# Mutating an antibody Fv against a WXG100 family protein

The target is a WXG100 family type VII secretion target from Thermocrispum: MDAIRYAYEDIDQVVAYLKQVAQDIMDEANRLRSSVESSMSDWTGDTADMYYKLSDDLVADLQNNKEWLNQAATILKERADAMYEQDHAGARNMPGA

The starting antibody Fv, numbered sequentially along each chain, is: VH: EVQLVESGGGLVQPGGSLRLSCAASGYTFSRHNIHWVRQAPGKGLEWIGGILTGSGSTIFSPKFKGRFTISADTSKNTAYLQMNSLRAEDTAVYYCARLSNNDGLDYWGQGTLVTVSS VL: DIQMTQSPSSLSASVGDRVTITCRASSSEKLLEVHWYQQKPGKAPKLLIYSTSSLQSGVPSRFSGSRSGTDFTLTISSLQPEDFATYYCQQSWLYKTFGQGTKVEIK

Co-folded model of the target and the binder:
Amino acid sequence: MDAIRYAYEDIDQVVAYLKQVAQDIMDEANRLRSSVESSMSDWTGDTADMYYKLSDDLVADLQNNKEWLNQAATILKERADAMYEQDHAGARNMPGA
Amino acid sequence: EVQLVESGGGLVQPGGSLRLSCAASGYTFSRHNIHWVRQAPGKGLEWIGGILTGSGSTIFSPKFKGRFTISADTSKNTAYLQMNSLRAEDTAVYYCARLSNNDGLDYWGQGTLVTVSS
Amino acid sequence: DIQMTQSPSSLSASVGDRVTITCRASSSEKLLEVHWYQQKPGKAPKLLIYSTSSLQSGVPSRFSGSRSGTDFTLTISSLQPEDFATYYCQQSWLYKTFGQGTKVEIK
Repeated sequence: MDAIRYAYEDIDQVVAYLKQVAQDIMDEANRLRSSVESSMSDWTGDTADMYYKLSDDLVADLQNNKEWLNQAATILKERADAMYEQDHAGARNMPGA
Repeated sequence: EVQLVESGGGLVQPGGSLRLSCAASGYTFSRHNIHWVRQAPGKGLEWIGGILTGSGSTIFSPKFKGRFTISADTSKNTAYLQMNSLRAEDTAVYYCARLSNNDGLDYWGQGTLVTVSS
Repeated sequence: DIQMTQSPSSLSASVGDRVTITCRASSSEKLLEVHWYQQKPGKAPKLLIYSTSSLQSGVPSRFSGSRSGTDFTLTISSLQPEDFATYYCQQSWLYKTFGQGTKVEIK
């Protein structure tokens, strides 16, 4: 396997890593939501309402970042596959000798 | 209440173009991606592509890349599917759907019919 | 990307029956998730199960989802009259590919 093929196999590992990071962000967003609900269960008033809003906005931002990572992983894979096909187009057209 | 309403379907000749709209309401538009899915008469669901409504980045099924484009206007809470070089096999009901934070398509529009025939 | 083969393409069942529908993935990515949708004639699809096994809000608990290896399963524990519909799986690894659909008909 040449260095170009080895590099494309490494890109598949990066894609899987990006998918793992996206899952970890979702897990952290869910932990944040749970922590805020637990910490704020006895609070009321304007300060509590502002705190809930800030935590909701942060959770939404984390979930948007998760979505961005998923799409970036897809784009990376698409571009890597296109480069792999272009690099190997001549080899596919060559006769077996 | 979350609502998605497609519009812009109709009869078009082969080789023609059509733009579909997906008007969204009842949620913060930039917080959820919009995806387009079609269904030919008597057939299954077919994913076309989607858009990150906050950034405008798009992704497509390889089948549709090049002929279709997706865009969004955040000031109008609306996503668009631009379809070019239409063929008879593009005849289908076209749905827009919202991506939930858990990656399911949780809200769908009613669909708009596109018929491609001479 | 990942292909989903859904089976069966159709089935007949009676009210009260346990119904099982399977989608098989072409590869066994650990973080692969599958979503399940119900569609009635003339209507848009409705999300039932997200992330393989999580029940969507407002969906009856007789619906469940599970995974074993590359096989993802939708189960209806006791079929009701309103459950006669077509069911689709959808993978969400890199793309969002649907299975071919399973039509559940009254026997």

All structures and binding effects described here are computed, and none has been measured.

Design 1. Heavy-chain Arg31 to Leu is paired with light-chain Trp93 to Gln. The arginine forms a salt bridge with target Asp57 and rests against Ala60, while the tryptophan lies against target Lys19 and shares a backbone hydrogen bond with it. The pair is expected to hurt, and the starting sequence remains the working design. No reliable binding pose emerges, so neither mutation can be singled out.

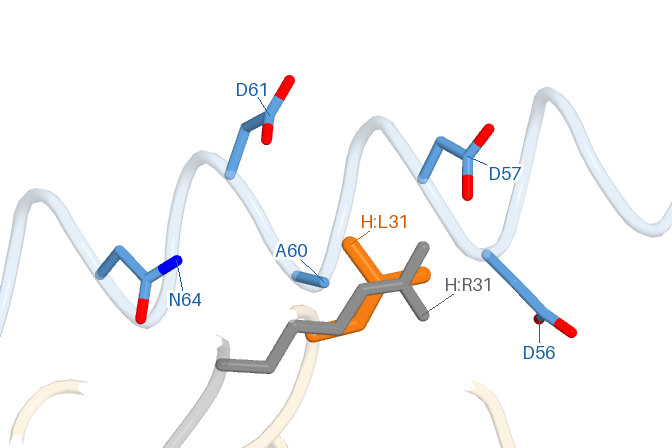
Heavy-chain Arg31 to Leu is shown near target Asp57 and Ala60, with the old side chain gray, the new one orange and target residues blue. Only one of the repeated predictions is pictured each time, with dashes for its possible hydrogen bonds; the text goes by what most predictions agree on, which may be fewer bonds.

Design 2. The mutations are heavy-chain Leu99 to Arg and Ser100 to Ala, with light-chain Leu31 to Gly. Leu99 grazes target Glu67, Ser100 has no lasting contact, and Leu31 packs against target Lys19 and Gln20. Predicted affinity is lower, and the set is dropped. The complex cannot be modelled with confidence, though giving up two leucines may cost packing or loop support.

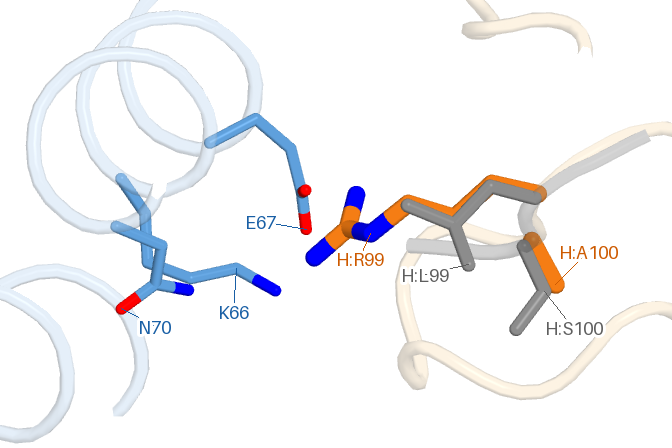
Heavy-chain Leu99 to Arg and Ser100 to Ala are laid onto the earlier pose beside target Lys66, Glu67 and Asn70.

Design 3. Heavy-chain Arg31 to His alters the partner of target Asp57 and Ala60. Heavy-chain Asn101 to Ser, in CDR-H3, shortens a residue that packs and hydrogen-bonds with target Gln63 and has a backbone hydrogen bond to Lys66. The combination is computed to be favorable and becomes the working design. His31 keeps the Ala60 contact, and Ser101 keeps the packing and the backbone bond. The contacts do not explain the gain, but the Asp57 salt bridge appears dispensable.

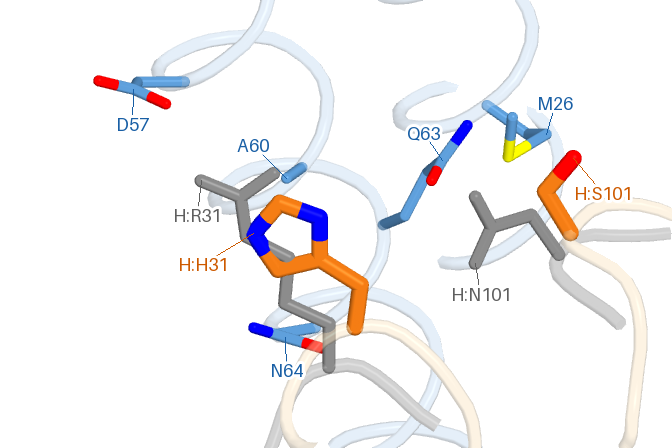
Heavy-chain Asn101 to Ser and Arg31 to His are shown with target Asp57, Ala60 and Gln63.

Design 4. Heavy-chain Gly50 to His and Ser55 to Tyr, both in CDR-H2, accompany light-chain Lys96 to Arg. Of the old residues only Ser55 touches the target steadily, at Trp68. Predicted affinity is much higher, and all three carry forward. Tyr55 packs against target Asn64 and Trp68 and hydrogen-bonds to Asn65, while His50 just reaches Gln71 and Arg96 makes no stable contact. Heavy-chain Ser30 gains a backbone hydrogen bond to target Asn64, and Ser57 and Ile59 engage Gln71, although Ser101 loses its packing and backbone bond. An aromatic ring covering the target's tryptophan is a plausible cause, but it is not tested alone.

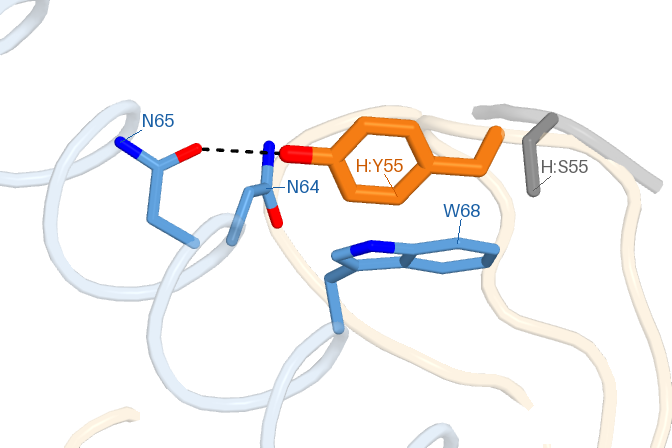
Heavy-chain Ser55 to Tyr is shown with target Asn64, Asn65 and Trp68.

Design 5. Heavy-chain Asn33 to Asp, Gly54 to Ile and Ser101 to Leu join light-chain Lys30 to Glu. In the working design, Asn33 hydrogen-bonds to target Glu67 and Ser101 to target Gln63, while the other two have no regular partner. The set is expected to help and is adopted. Ile54 now packs against target Asn64 and Leu101 against Gln63, and Glu30 stays out of contact. Asp33 puts a negative charge beside target Glu67, but light-chain Arg96 gains a salt bridge to that glutamate. This pairing and the added nonpolar surface may outweigh the repulsion.

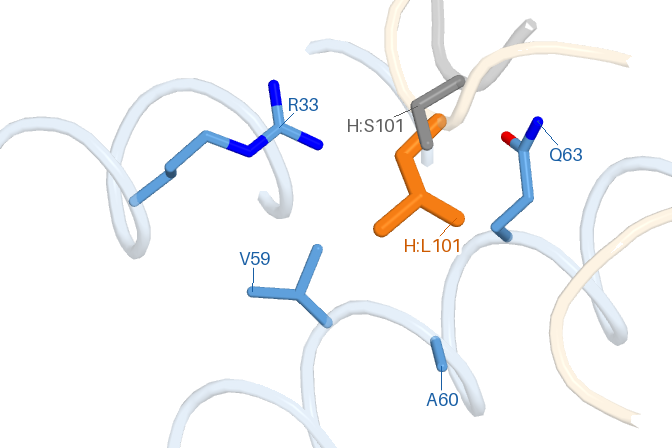
Heavy-chain Ser101 to Leu is shown with target Arg33, Val59, Ala60 and Gln63.

Design 6. Heavy-chain His31 to Ile and Ser57 to Arg are combined with light-chain Leu31 to Ile and Tyr95 to Trp. On the target, His31 touches Asp57 and Ala60, Ser57 makes two hydrogen bonds to Gln71, and Leu31 meets Lys19 and Gln20. Tyr95 packs against Thr74 and Glu78 and hydrogen-bonds to the latter. The result is computed to be strongly unfavorable and is discarded. Arg57 trades the Gln71 bonds for packing and a bond to the backbone of target Trp68. Trp95 reaches target Lys77 but lacks the hydroxyl that bonded to Glu78. Heavy-chain Ile31 retains only Ala60, and light-chain Ile31 loses steady contact. These scattered losses probably add up.

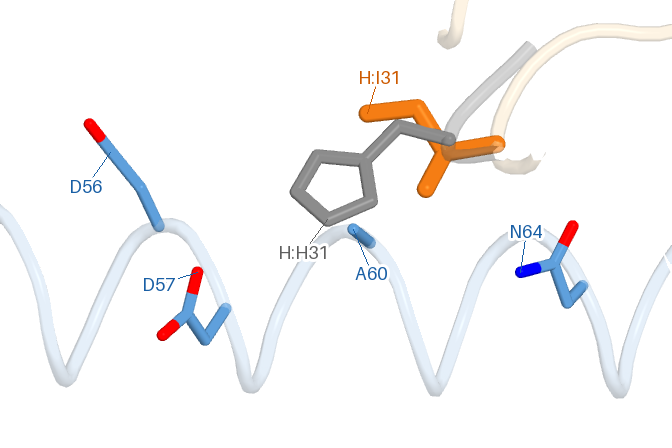
Heavy-chain His31 to Ile is shown with target Asp57 and Ala60.

Design 7. Light-chain Leu94 to Phe enlarges a CDR-L3 residue that sits against target Ala73, Thr74 and Lys77, with a backbone hydrogen bond to Thr74. Predicted affinity is about the same, so the leucine stays. Phe94 preserves these contacts and adds target Val15, while light-chain Leu31 shifts from target Lys19 to Gln23. The site seems to accept either hydrophobic side chain.

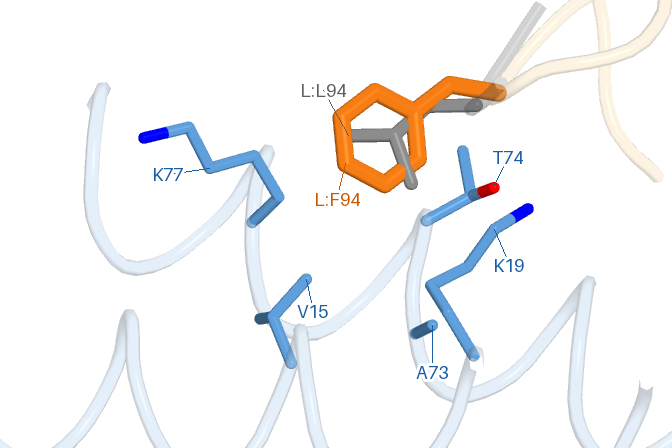
Light-chain Leu94 to Phe is shown with target Val15, Ala73, Thr74 and Lys77.

Design 8. Heavy-chain Ser100 to Asp changes a CDR-H3 residue that has a backbone hydrogen bond with target Gln63. This single mutation is expected to help and enters the working design. Asp100 only brushes target Gln63 and Lys66, and the salt bridge from light-chain Arg96 disappears. However, heavy-chain His32 gains a hydrogen bond to target Gln63, and Leu101 packs against target Met26 and Ala29. The benefit is probably indirect, with the loop settling so that its leucine meets a nonpolar patch.

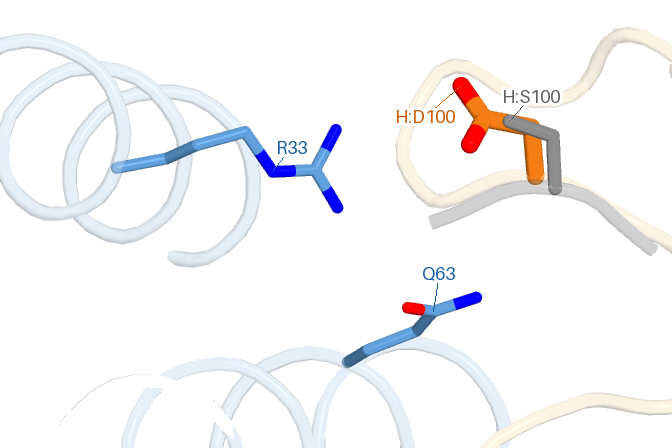
Heavy-chain Ser100 to Asp is shown with target Arg33 and Gln63.

Design 9. Heavy-chain Ile59 to Phe is paired with light-chain Ser51 to Thr. The isoleucine fits against target Gln71, Thr74 and Ile75, and the serine scarcely reaches target Met26. Predicted affinity is lower, and neither is kept. Thr51 remains marginal, whereas Phe59 exchanges target Ile75 for Glu78. Heavy-chain His32 loses its bond to target Gln63, and Ser57 its backbone bond to Gln71. The ring may fit this spot less well than a branched aliphatic group.

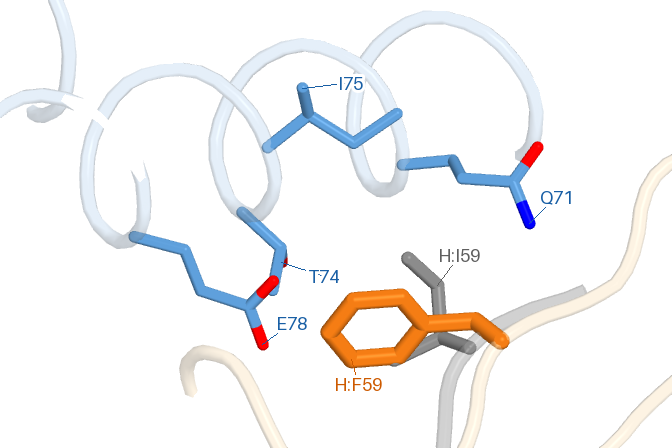
Heavy-chain Ile59 to Phe is shown with target Gln71, Thr74, Ile75 and Glu78.

Design 10. Heavy-chain Thr58 to Ser removes a methyl group from a residue in glancing contact with target Gln71. The computed effect is neutral, and the threonine is retained. Ser58 touches Gln71 just as lightly, which suggests that the methyl contributes little.

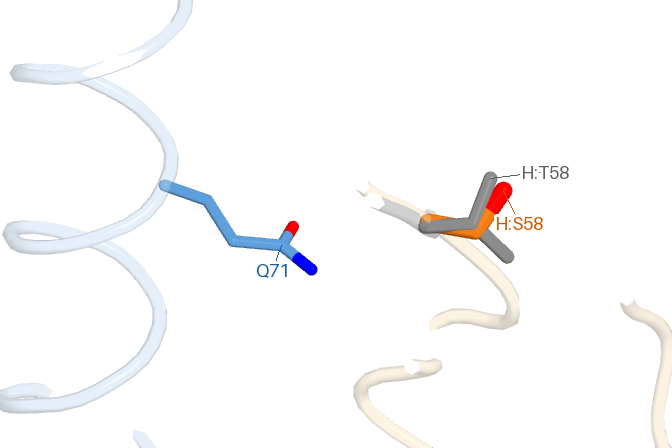
Heavy-chain Thr58 to Ser is shown beside target Gln71.

Design 11. Heavy-chain His50 to Gln and Asp103 to Trp come with light-chain Leu31 to Asn. His50 skims target Glu67 and Gln71, Asp103 forms a salt bridge with target Lys66 while lying near Glu67, and Leu31 packs against target Lys19 and Gln20. Together they are expected to hurt, so the working design stands. Gln50 stays peripheral, and Asn31 hydrogen-bonds to target Gln20. Trp103 spreads over target Ala22, Gln23, Met26 and Lys66 and hydrogen-bonds to Glu67. That broader contact may fail to repay the lost salt bridge.

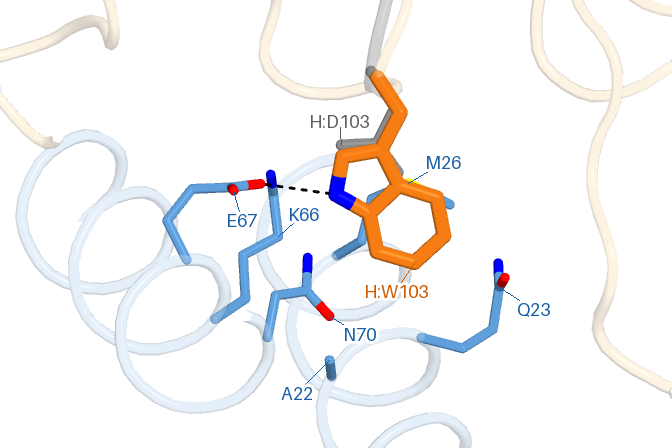
Heavy-chain Asp103 to Trp is shown with target Ala22, Gln23, Met26, Lys66 and Glu67.

Design 12. The heavy chain receives Ser30 to Tyr, Ile59 to Phe and Leu99 to Pro. Ser30 has a backbone hydrogen bond with target Asn64, and Ile59 contacts target Gln71, Thr74 and Ile75. Leu99 packs against target Glu67 and has a backbone bond with Gln63. Predicted affinity is far lower, and the set is rejected. Tyr30 keeps its bond, but Phe59 again leaves Ile75 and now Gln71 too. Pro99 loses both interactions and hardly touches Gln63. Proline has no backbone NH and restricts loop shape, which may compound the poor fit at position 59.

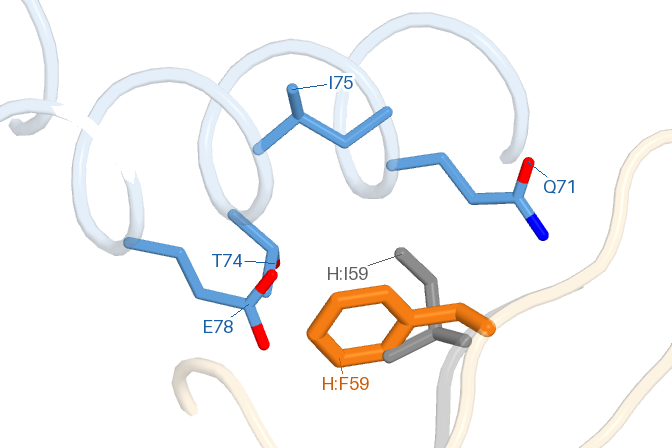
Heavy-chain Ile59 to Phe is shown among target Gln71, Thr74, Ile75 and Glu78.

Design 13. Heavy-chain Ile54 to Val and Ser57 to Gly, with light-chain Ser51 to Gly, shrink three side chains. Ile54 packs against target Asn64, Ser57 bonds twice to target Gln71, and Ser51 grazes target Met26. Predicted affinity hardly changes, and the mutations are not adopted. Val54 still meets Asn64, Gly57 keeps the backbone bond to Gln71, and Gly51 loses contact. Heavy-chain His32 also loses its bond to target Gln63. That bond and the Ser57 hydroxyl both look expendable.

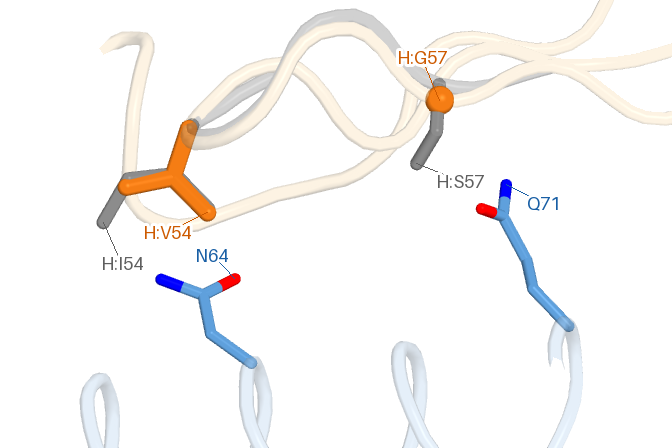
Heavy-chain Ser57 to Gly and Ile54 to Val are shown with target Asn64 and Gln71.

Design 14. Light-chain Glu33 to Gln removes a charge from a CDR-L1 residue at the edge of target Gln23. It is expected neither to help nor to hurt, and the glutamate remains. Gln33 makes the same faint contact, so the negative charge appears to matter little.

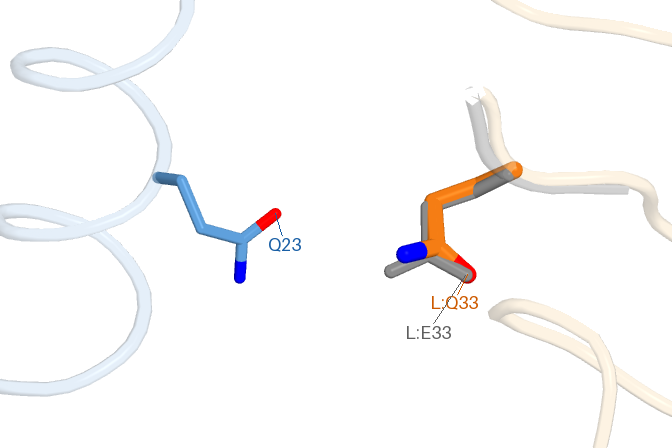
Light-chain Glu33 to Gln is shown beside target Gln23.

Design 15. Light-chain Leu31 to Asn, now on its own, replaces the side chain that packs against target Lys19 and Gln20. The mutation is computed to be neutral and is not carried forward. Asn31 hydrogen-bonds to Gln20, and light-chain Trp93 gains contact with target Ala16, apparently balancing the lost packing. This points to the heavy-chain mutations as the likelier problem in design 11.

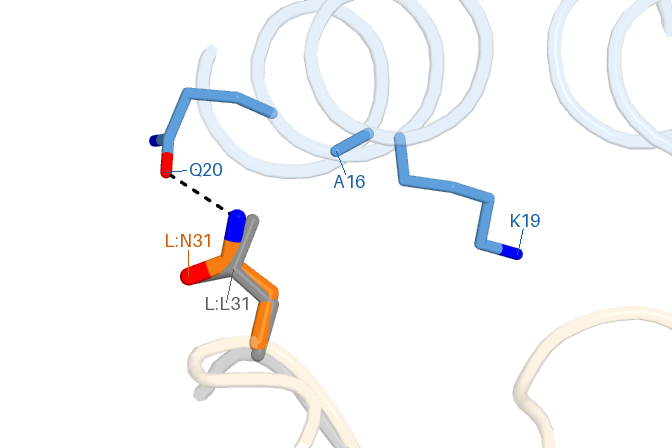
Light-chain Leu31 to Asn is shown with target Ala16, Lys19 and Gln20.

Design 16. Heavy-chain Leu101 to Lys accompanies light-chain Leu31 to Tyr and Glu33 to Arg. Leu101 packs against target Met26, Ala29, Asn30 and Gln63, with a backbone bond to Lys66. Leu31 meets target Lys19 and Gln20, and Glu33 brushes Gln23. The combination is computed to be unfavorable and is set aside. Tyr31 extends its packing to Gln23 and Arg33 hydrogen-bonds there, but Lys101 holds only Gln63. A charged side chain probably suits the nonpolar Met26 and Ala29 patch poorly.

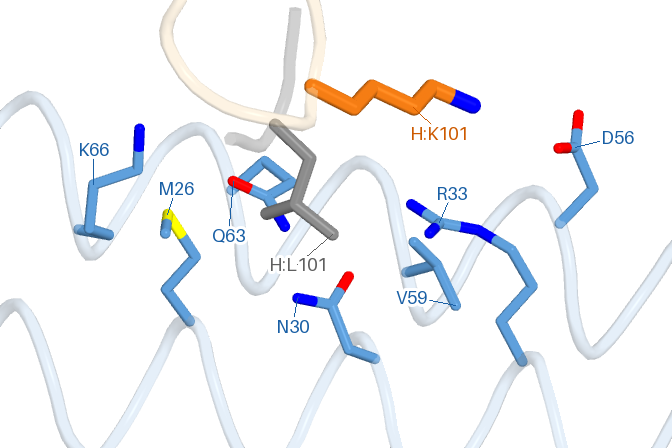
Heavy-chain Leu101 to Lys is shown with target Met26, Asn30, Arg33, Gln63 and Lys66.

Design 17. The heavy-chain mutations are Ile59 to Asn, Asp100 to Thr, Asn102 to Lys and Asp103 to Tyr. On the target, Ile59 covers Gln71, Thr74 and Ile75, Asp100 skims Gln63 and Lys66, Asn102 hydrogen-bonds to Asn30, and Asp103 pairs with Lys66. The set is expected to hurt greatly and is not kept. No dependable pose is found, so any explanation is tentative. CDR-H3 loses two negative charges and gains a positive one near target Lys66 and Arg33, while position 59 loses its hydrophobic side chain.

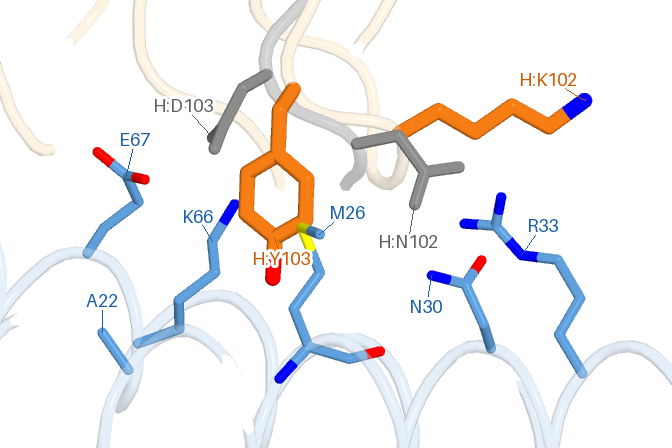
Heavy-chain Asp103 to Tyr and Asn102 to Lys are laid onto the earlier pose near target Met26, Asn30, Arg33 and Lys66.

Design 8 is the best overall, with a confidently modelled interface and much higher predicted affinity than the start. It carries heavy-chain His31, Asp33, His50, Ile54, Tyr55, Asp100 and Leu101, with light-chain Glu30 and Arg96.

Its sequence is: VH: EVQLVESGGGLVQPGGSLRLSCAASGYTFSHHDIHWVRQAPGKGLEWIGHILTIYGSTIFSPKFKGRFTISADTSKNTAYLQMNSLRAEDTAVYYCARLDLNDGLDYWGQGTLVTVSS VL: DIQMTQSPSSLSASVGDRVTITCRASSSEELLEVHWYQQKPGKAPKLLIYSTSSLQSGVPSRFSGSRSGTDFTLTISSLQPEDFATYYCQQSWLYRTFGQGTKVEIK

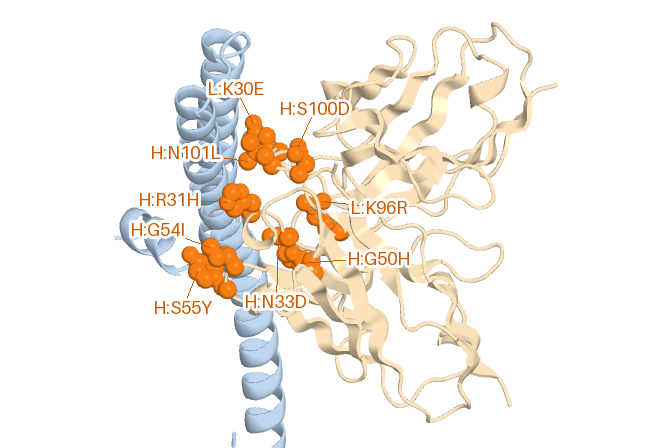
The final complex is shown with the target pale blue, the binder pale orange and side chains that differ from the start as orange spheres.

The predictions favor a binder that lays nonpolar side chains along the target's helices and secures them with a few polar contacts, although many preferences are inferred from grouped mutations. In the heavy chain, they favor Tyr55 and Leu52 against target Trp68, a branched aliphatic residue at 54 against Asn64, and Ile59 against Thr74 and Ile75. A small residue at 57 preserves the backbone bond to target Gln71. In CDR-H3, they favor Leu99 beside target Glu67, Leu101 on Met26 and Ala29, and Asp103 paired with Lys66. Asp100 is the only mutation predicted to help in isolation.

In the light chain, the favored interface has Trp93 on target Lys19, leucine or phenylalanine at 94 near Val15 and Ala73, and Tyr95 bonded to Glu78. Light-chain position 31 accepts leucine or asparagine, and conservative changes at light-chain 33 and heavy-chain 58 make little predicted difference. The predictions disfavor designs that remove heavy-chain Asp103, put positive charge or proline into CDR-H3, or enlarge heavy-chain positions 57 and 59. Extra contacts from a bulkier side chain do not by themselves raise predicted affinity.